Student: What surface of the target does this nanobody cover? The target is a site-specific recombinase from Methanosarcina, possibly just one domain of it.

Target sequence: MYGKMIKYGSYDCTVGELPEKNFLNEFLLDCQIRNFSPRTIQSYKSHINYYLSSHPIQVSLGDLKEFLVHIRDEKGYAASTVENYFSSLSCFCDFLEWEGIIKENIIPKFRKRYIRYYKDPLPEERQLISLEQMKDLINSAGDLQIKTMFLIFAKTGIRRQELIDLDRSDVYPKQNMIILKNHHFKRSNRTVFYDDECAFYLEKWIKWRYNHRINKPALFLGVQGGRISRDTVYDITT

Starting nanobody: QVQLQESGGGLVQPGGSLRLSCAASGTDLSSHSNGWYRQAPGKERELVASIFRSGPTNYAESVEGRFTISRDNVKNTLYLQMNSLKPEDTAMYYCRDYWHNSWGQGTQVTVSS

Backbone model:
């Protein structure tokens, strides 16, 4: 019964009393071993603790629907906040799958079906390209790097300079997201989500970099082996 | 079909020791995470100890330092070594395979003078 909201238990300070809290603690330790930032780990802890206060580690489709309705409709959280909760849960379920606790992380499929991704509008300074011009550029790209760059540019709408500035560490493939670093330290970073087509080419490009022992921070490389130049990106887009 | 069979429970004096066994069939315990739970009369079932596929072990505060979870991959058996038993440890003890969400039938542990 969709219209009937299942009344959850108290989402309160009793989260630590759940019999399975050790799984969250082991996940957070695993994140430390994977060298995740303390801020990322604290976000995971907060989001996953909140979920586990009323839901088991054996995550079902019903549990996810109930949680989505709760945080979206009862709590009124913004779309970006809802997306962050499910991104955190997806990382936790990846760990549970890795440890043989659950058979499959279903959260990526759930996110595609029930959680919409929001793109920023393209401002005038970004030099808008028509959909047909963008399609032509993508179709003519023969190079895996060039195709990956243009697909991200076309599908996420990030600025050309943001594309140039991407580091490998800014990409979170398990969450289909990119964190755009804000170099102005008084402002927060901006998160952009990408679709499965982008994920496919981005994963192939990341594997290519790994297989060829690319140790440069820059995600996209110029002919000299360093960060791709603004002029090169401009030439490719014209 | 996954089957989990607990054994090794019984009556023991305070301060005594018991070793519980959980023999598994239809699953490979080493491929998954496993745990021991207990339920005393009138109380909710609680986690006692867990062992992760990758090796880490965890214990409830009430049993830390006294109980040891282990797994024999050759015998496909999960163990719980219980030392320095207290009357508060009296409960039905269950093993669990998380991946199949499967439980054994339980083995009774009774600690009384």
């Amino acid at each position: 019964m969709y219209g009937k909201m299942i009344k959850y238990g108290s989402y309160d300070c009793t989260v630590g009393e759940l019999p399975e809290k050790n799984f969250l603690n082991e996940f957070l330790l695993d994140c430390q071993i994977r060298n995740f930032s303390p801020r990322t780990i604290q976000s995971y802890k907060s989001h996953i603790n909140y979920y586990l206060s009323s839901h088991p580690i054996q995550v079902s489709l019903g549990d996810l629907k109930e949680f989505l309705v709760h945080i979206r409709d009862e709590k009124g959280y913004a779309a970006s906040t809802v997306e962050n909760y499910f991104s955190s849960l997806s990382c936790f379920c990846d760990f549970l799958e890795w440890e043989g606790i659950i058979k499959e992380n279903i959260i990526p499929k759930f996110r595609k079906r029930y959680i919409r991704y929001y793109k920023d509008p393209l401002p005038e300074e970004r030099q808008l390209i028509s959909l047909e011009q963008m399609k032509d550029l993508i179709n003519s790209a023969g190079d895996l790097q060039i195709k990956t760059m243009f697909l991200i540019f076309a599908k996420t709408g990030i600025r050309r300079q943001e594309l140039i500035d991407l580091d490998r560490s800014d990409v979170y493939p398990k969450q289909n997201m990119i964190i755009l670093k804000n170099h102005h330290f008084k402002r927060s970073n901006r998160t952009v989500f990408y679709d499965d087509e982008c994920a496919f080419y981005l994963e192939k490009w990341i594997k290519w970099r790994y297989n060829h022992r690319i140790n440069k921070p820059a995600l996209f490389l110029g002919v000299q082996g360093g960060r791709i130049s603004r002029d090169t990106v401009y030439d490719i887009t014209t | 079909q996954v089957q989990l069979q607990e054994s090794g429970g019984g009556l023991v004096q305070p301060g005594g020791s018991l070793r519980l066994s959980c023999a598994a069939s239809g699953t490979d315990l080493s491929s998954h995470s496993n745990g021991w739970y207990r339920q005393a009369p009138g109380k909710e079932r609680e986690l006692v100890a867990s062992i992760f596929r990758s090796g880490p072990t965890n214990y409830a505060e009430s049993v830390e330092g006294r109980f040891t979870i282990s797994r024999d991959n050759v015998k496909n058996t999960l163990y719980l070594q219980m030392n320095s038993l207290k009357p508060e440890d009296t409960a039905m003890y269950y093993c669990r395979d998380y991946w199949h969400n499967s439980w054994g039938q339980g083995t009774q542990v009774t600690v009384s003078s």

Tutor: It covers a patch of helices and loops. The target's helices contribute E26, F95, W98 and E99, and its loops supply P19 to F23, Q58, and G100 to K103. Acidic groups there lie alongside hydrophobic side chains and exposed backbone. Numbering runs sequentially along each chain, with no antibody scheme. Every structure and outcome we discuss is computed rather than measured.

Student: With the starting nanobody as the baseline, is predicted binding worse or better with S54K, R96Y and W99D together?

Tutor: Far worse, and the mutant has no reliable placement on the target. In the baseline, binder S54 in CDR2 hydrogen-bonds to target E99. In CDR3, R96 forms a salt bridge with target E20, and W99 lies against target G100, I102 and K103. Tyrosine cannot supply arginine's charge, and aspartate lacks tryptophan's broad face. Any of the swaps could be responsible.

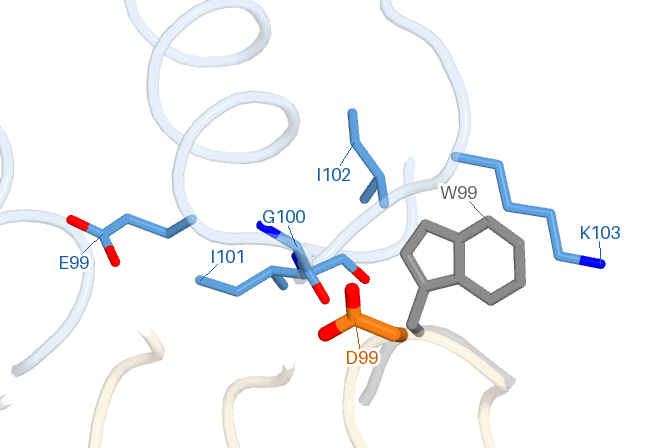
W99D near target E99 to K103, with the mutant laid onto the baseline pose, the old side chain gray, the new one orange and target residues blue. The close-ups each come from a single predicted structure, whose polar contacts are dashed; the text goes by what most predictions agree on, which may be fewer bonds.

Student: Tell me whether a mutant with F52I, S54L and N58K is predicted to gain or lose affinity.

Tutor: It is predicted to lose a great deal, again with no trustworthy pose. All these swaps are in CDR2. Binder F52 normally rests against target F23, E26, F95, E99 and I101, while S54 and N58 hydrogen-bond to target E99 and E26, respectively. Leucine has no hydroxyl to offer, and isoleucine and lysine change the shape, but their effects cannot be separated.

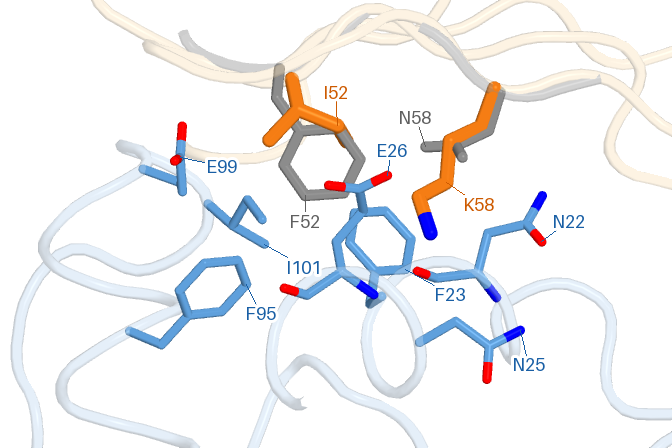
F52I and N58K near target N22, F23, E26 and F95, with the mutant laid onto the baseline pose.

Student: Should F52V with Y98K be considered a gain-of-binding mutant?

Tutor: No, predicted binding falls sharply, and the pose is unresolved. Binder Y98 in CDR3 lies against target F23 and I101, just as F52 does, and its backbone hydrogen-bonds to target Q58. Trading both rings for a small valine and a charged lysine plausibly leaves that hydrophobic patch poorly covered.

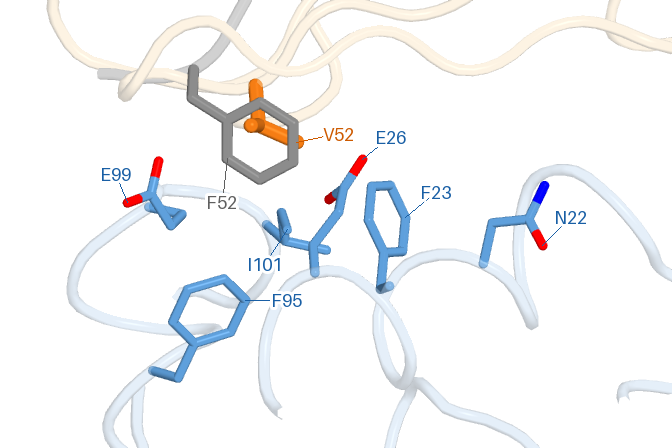
F52V with target F23, E26, F95, E99 and I101.

Student: Say we put F52S and W99D into the binder. Gain, loss, or no real change?

Tutor: A large predicted loss, with no dependable pose. Small polar side chains replace the binder's ring against target F23 and F95 and its ring against target G100, I102 and K103. Lost packing is a reasonable guess, though neither swap appears alone.

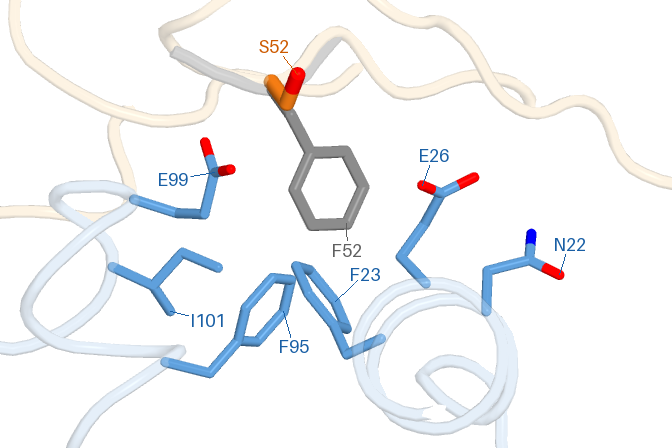
F52S near target F23, E26, F95 and I101, with the mutant laid onto the baseline pose.

Student: Summarise the binding consequence of N58D with Y59F.

Tutor: Predicted binding is essentially unaltered. In the binder's CDR2, D58 still touches target N22 but gives up asparagine's hydrogen bond and packing with target E26. Y59 only grazes target N22, and F59 makes no lasting contact. The bond to E26 therefore seems dispensable here. The baseline is still the starting nanobody.

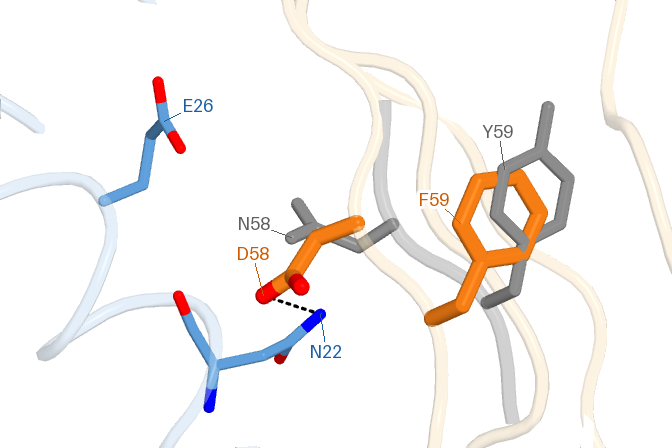
N58D and Y59F with target N22 and E26.

Student: Should I expect S31H with Y59L to boost binding?

Tutor: No, expect about the same. Binder position 31 in CDR1 only brushes target G100, whether serine or histidine, and L59 loses tyrosine's faint touch on target N22. Both positions sit at the rim, which probably explains their tolerance. Neither swap is kept.

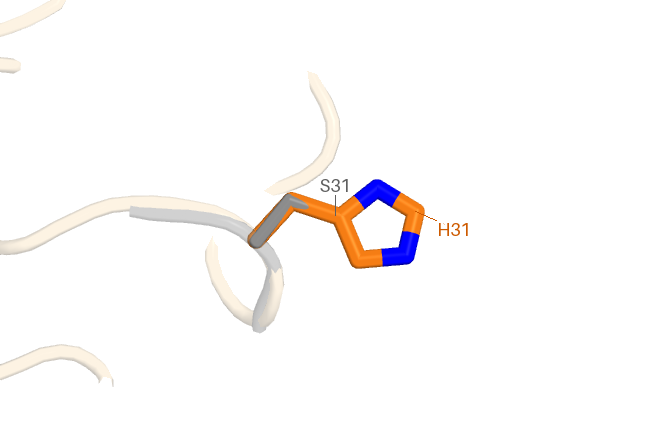
S31H, with no target residue close enough to be drawn.

Student: Is binding predicted to be worse or better with F52L and R53K?

Tutor: Better, and this mutant becomes the baseline. Binder L52 stays against target F23, E26 and E99 but no longer reaches F95 or I101. K53 keeps arginine's packing and backbone hydrogen bond with target E99, while losing the bond to the backbone of target W98.

Elsewhere, binder S33 gains a backbone-to-backbone hydrogen bond with target G100, binder S50 settles against target F23, and binder H32 eases off target G100. Smaller side chains may let the neighbouring residues fit more closely, though the credit belongs to the pair.

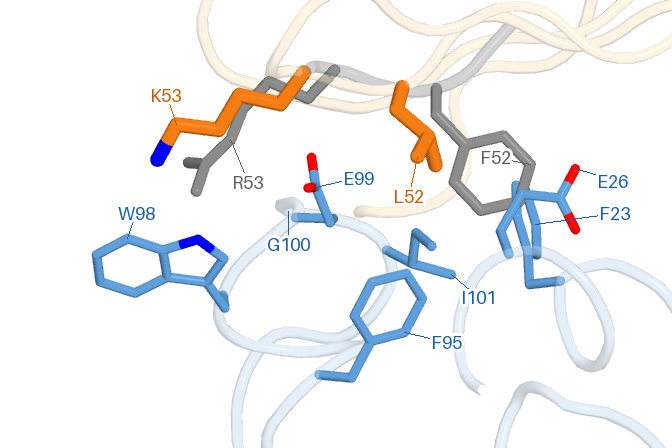
F52L and R53K with target F23, E26, F95, W98 and E99.

Student: Does adding H32N and W99R gain or lose affinity?

Tutor: It gains predicted affinity, so both swaps join the baseline. Binder position 32 in CDR1 skims target E99 and G100 before and after. R99 keeps tryptophan's packing on target G100 and K103, and adds a backbone-to-backbone hydrogen bond with target I101.

The pose also shifts. Binder L47 meets target P19, L52 reaches target I101, and H100 meets target K103. Meanwhile, binder S33 loses its backbone pairing with target E99, Y37 its hydrogen bond to target E20, and S50 its contact with target F23. Arginine's long, flexible chain may preserve packing while letting the backbones pair, but H32N could contribute too.

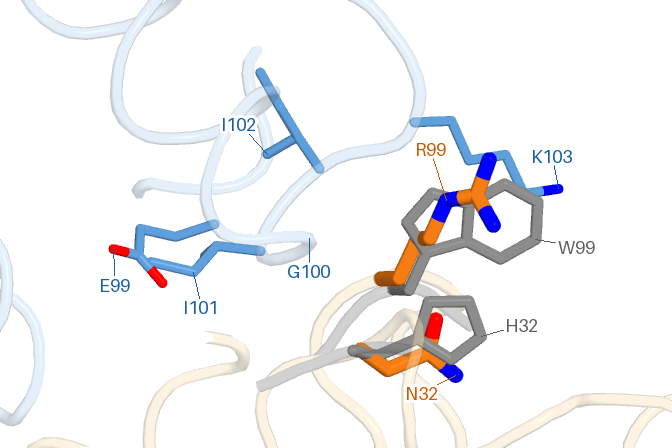
W99R and H32N with target E99 to K103.

Student: Would S31D with S33A count as a gain-of-binding mutant?

Tutor: No, the prediction is neutral, and the baseline stands. Binder D31 remains at the fringe of target G100. A33, also in CDR1, loses serine's hydrogen bond to the backbone of target E99, keeps its backbone pairing with target G100, and now rests on target I101. Binder K53 gains backbone pairing with target E99, and binder R99 trades packing on target G100 for a backbone bond. These exchanges may roughly cancel.

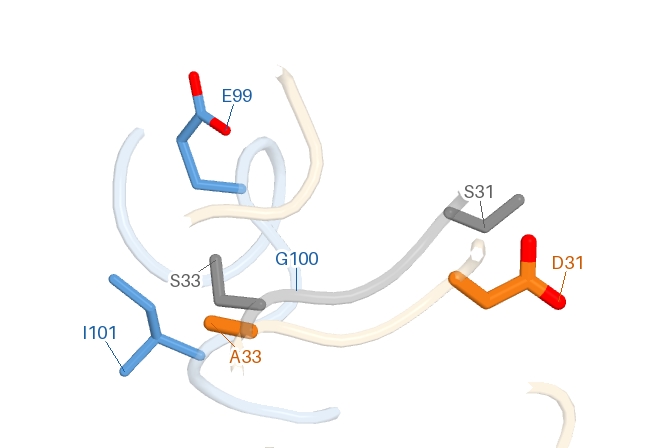
S33A and S31D with target E99, G100 and I101.

Student: Suppose the binder carries L52Y and R99T. Gain, loss, or no real change?

Tutor: A steep predicted loss, with no credible pose. Binder L52 fits against target F23, E26, E99 and I101, and tyrosine brings more bulk and a hydroxyl there. Short, branched threonine may fail to reproduce how binder R99 lies along target G100 to K103. Either or both could matter.

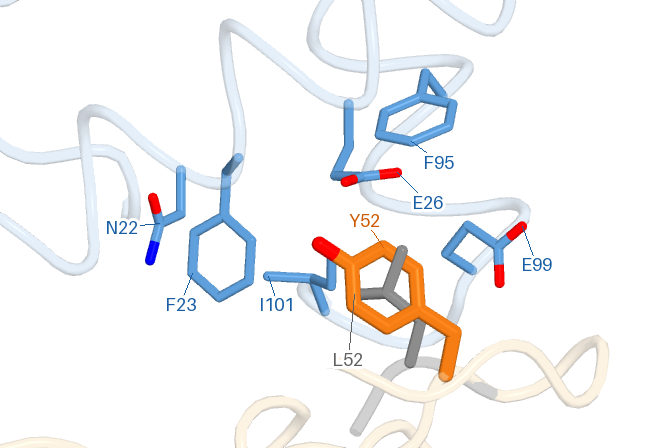
L52Y with target F23, E26, F95, E99 and I101.

Student: How would you summarise S31D, S33A and P56T together?

Tutor: Enhanced binding is predicted, and all three enter the baseline. As before, binder D31 stays peripheral, A33 pairs with the backbone of target G100 and rests on target I101, and K53 pairs with the backbone of target E99. Binder R99 stops packing on target G100.

The first two swaps are neutral on this same baseline, so P56T appears to make the difference in their company. The contacts don't explain why: binder P56 in CDR2 just grazes target E26, and T56 has no persistent contact. Replacing proline might relax the loop.

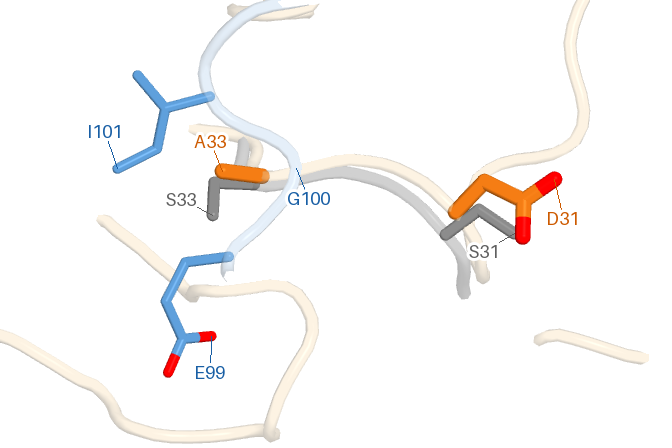
S33A and S31D beside target E99, G100 and I101.

Student: Should I expect a boost from D28T with H100N?

Tutor: No, expect no real change, so neither is carried forward. Binder position 28 in CDR1 has no steady hold on the target with either residue. In CDR3, binder H100 packs against target K103, whereas N100 hydrogen-bonds to it. Either way of meeting that lysine seems to serve.

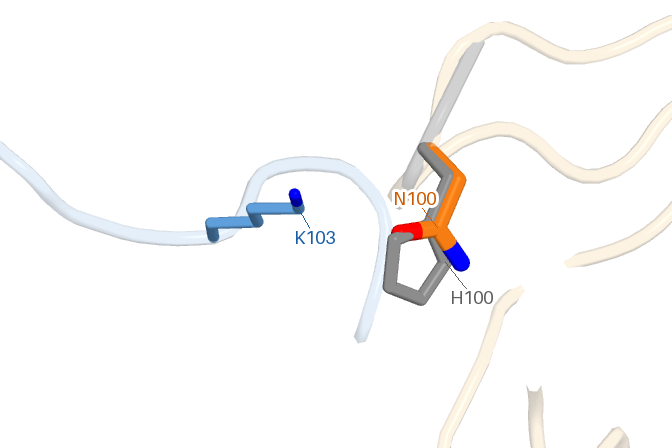
H100N with target K103.

Student: Is the prediction worse or better with A33V, R96G and Y98H?

Tutor: Much worse, and no convincing pose emerges. Binder A33 sits close to target G100 and I101, where valine may be crowded. Glycine removes the side chain with which binder R96 forms a salt bridge to target E20 and a hydrogen bond to target Q58. Histidine is smaller and more polar than binder Y98, which covers target K21, F23 and I101. The blame cannot be divided among them.

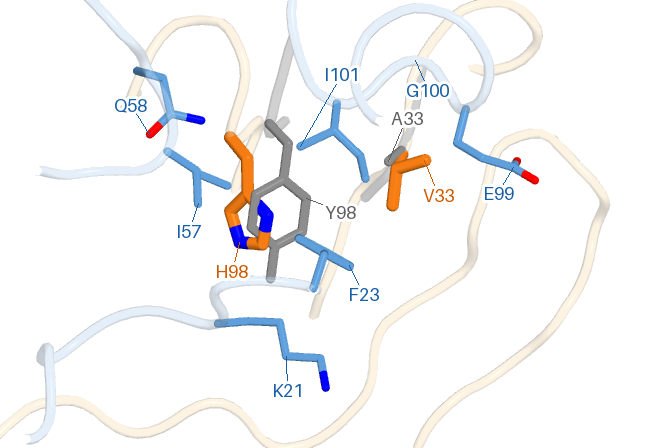
Y98H and A33V near target K21, F23, Q58, G100 and I101, with the mutant laid onto the baseline pose.

Student: Tell me whether L52Y with N101D gains or loses affinity.

Tutor: It loses predicted affinity. Binder Y52 keeps leucine's contacts and adds target F95, while binder position 101 in CDR3 touches target Q58 with either residue. The contacts alone don't explain the decline. Both mutants containing L52Y fare worse, which casts suspicion on tyrosine, but the new negative charge of D101 could also hurt on this acidic surface.

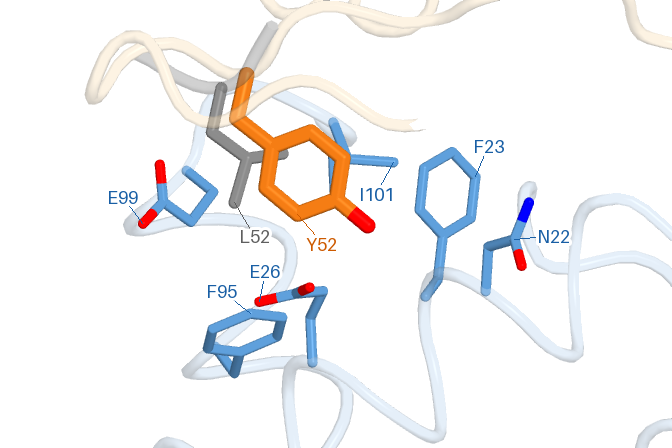
L52Y among target F23, E26, F95, E99 and I101.

Student: Should R96D with Y98F be considered a gain-of-binding mutant?

Tutor: No, it is predicted to lose heavily, and the pose shifts. Binder D96 loses arginine's links to target E20 and Q58. Binder F98 retains only target F23, losing K21, I101 and the backbone bond to Q58, and binder H100 leaves target K103. Putting an acid where arginine meets a glutamate is a likely cause, though losing tyrosine's hydroxyl may also count.

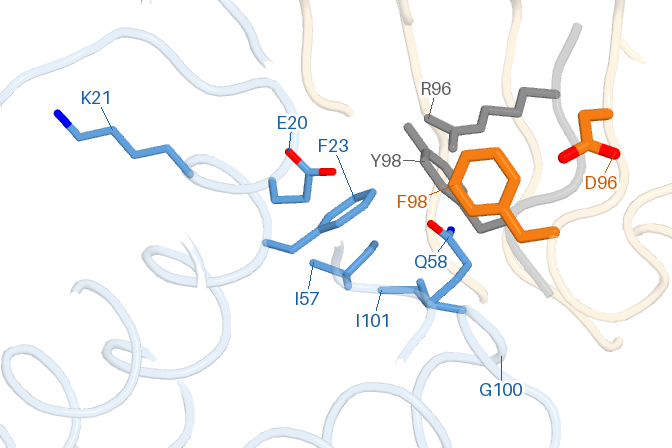
Y98F and R96D with target E20, K21, F23, Q58 and I101.

Student: Which design comes out best overall?

Tutor: The one carrying S31D, H32N, S33A, F52L, R53K, P56T and W99R. It is predicted to bind far better than the starting nanobody, with a confidently modelled interface.

Final sequence: QVQLQESGGGLVQPGGSLRLSCAASGTDLSDNANGWYRQAPGKERELVASILKSGTTNYAESVEGRFTISRDNVKNTLYLQMNSLKPEDTAMYYCRDYRHNSWGQGTQVTVSS

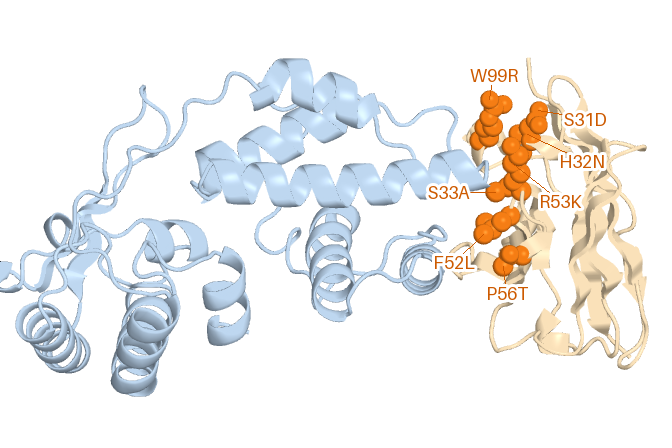
The whole final complex, with the target pale blue, the binder pale orange and side chains that differ from the start as orange spheres.

Student: So what does this target want from a binder?

Tutor: The predictions favor hydrophobic cover over target F23 and I101, supplied by leucine at binder position 52 and tyrosine at 98. They favor arginine at binder 96, facing target E20 and Q58, and serine at binder 54, hydrogen-bonding to target E99. They also favor backbone pairing along target E99 to I101, made by binder K53, a small residue at 33 and the long R99. Threonine at binder 56 appears helpful, while binder positions 28, 31, 59 and 100 tolerate the changes seen, as does 58 with aspartate.

The predictions discourage replacing binder R96 or Y98, putting short polar residues at 99, or using serine, valine, isoleucine or tyrosine at 52. Each of those warnings rests on combined swaps, so it applies most firmly to the combinations we have seen.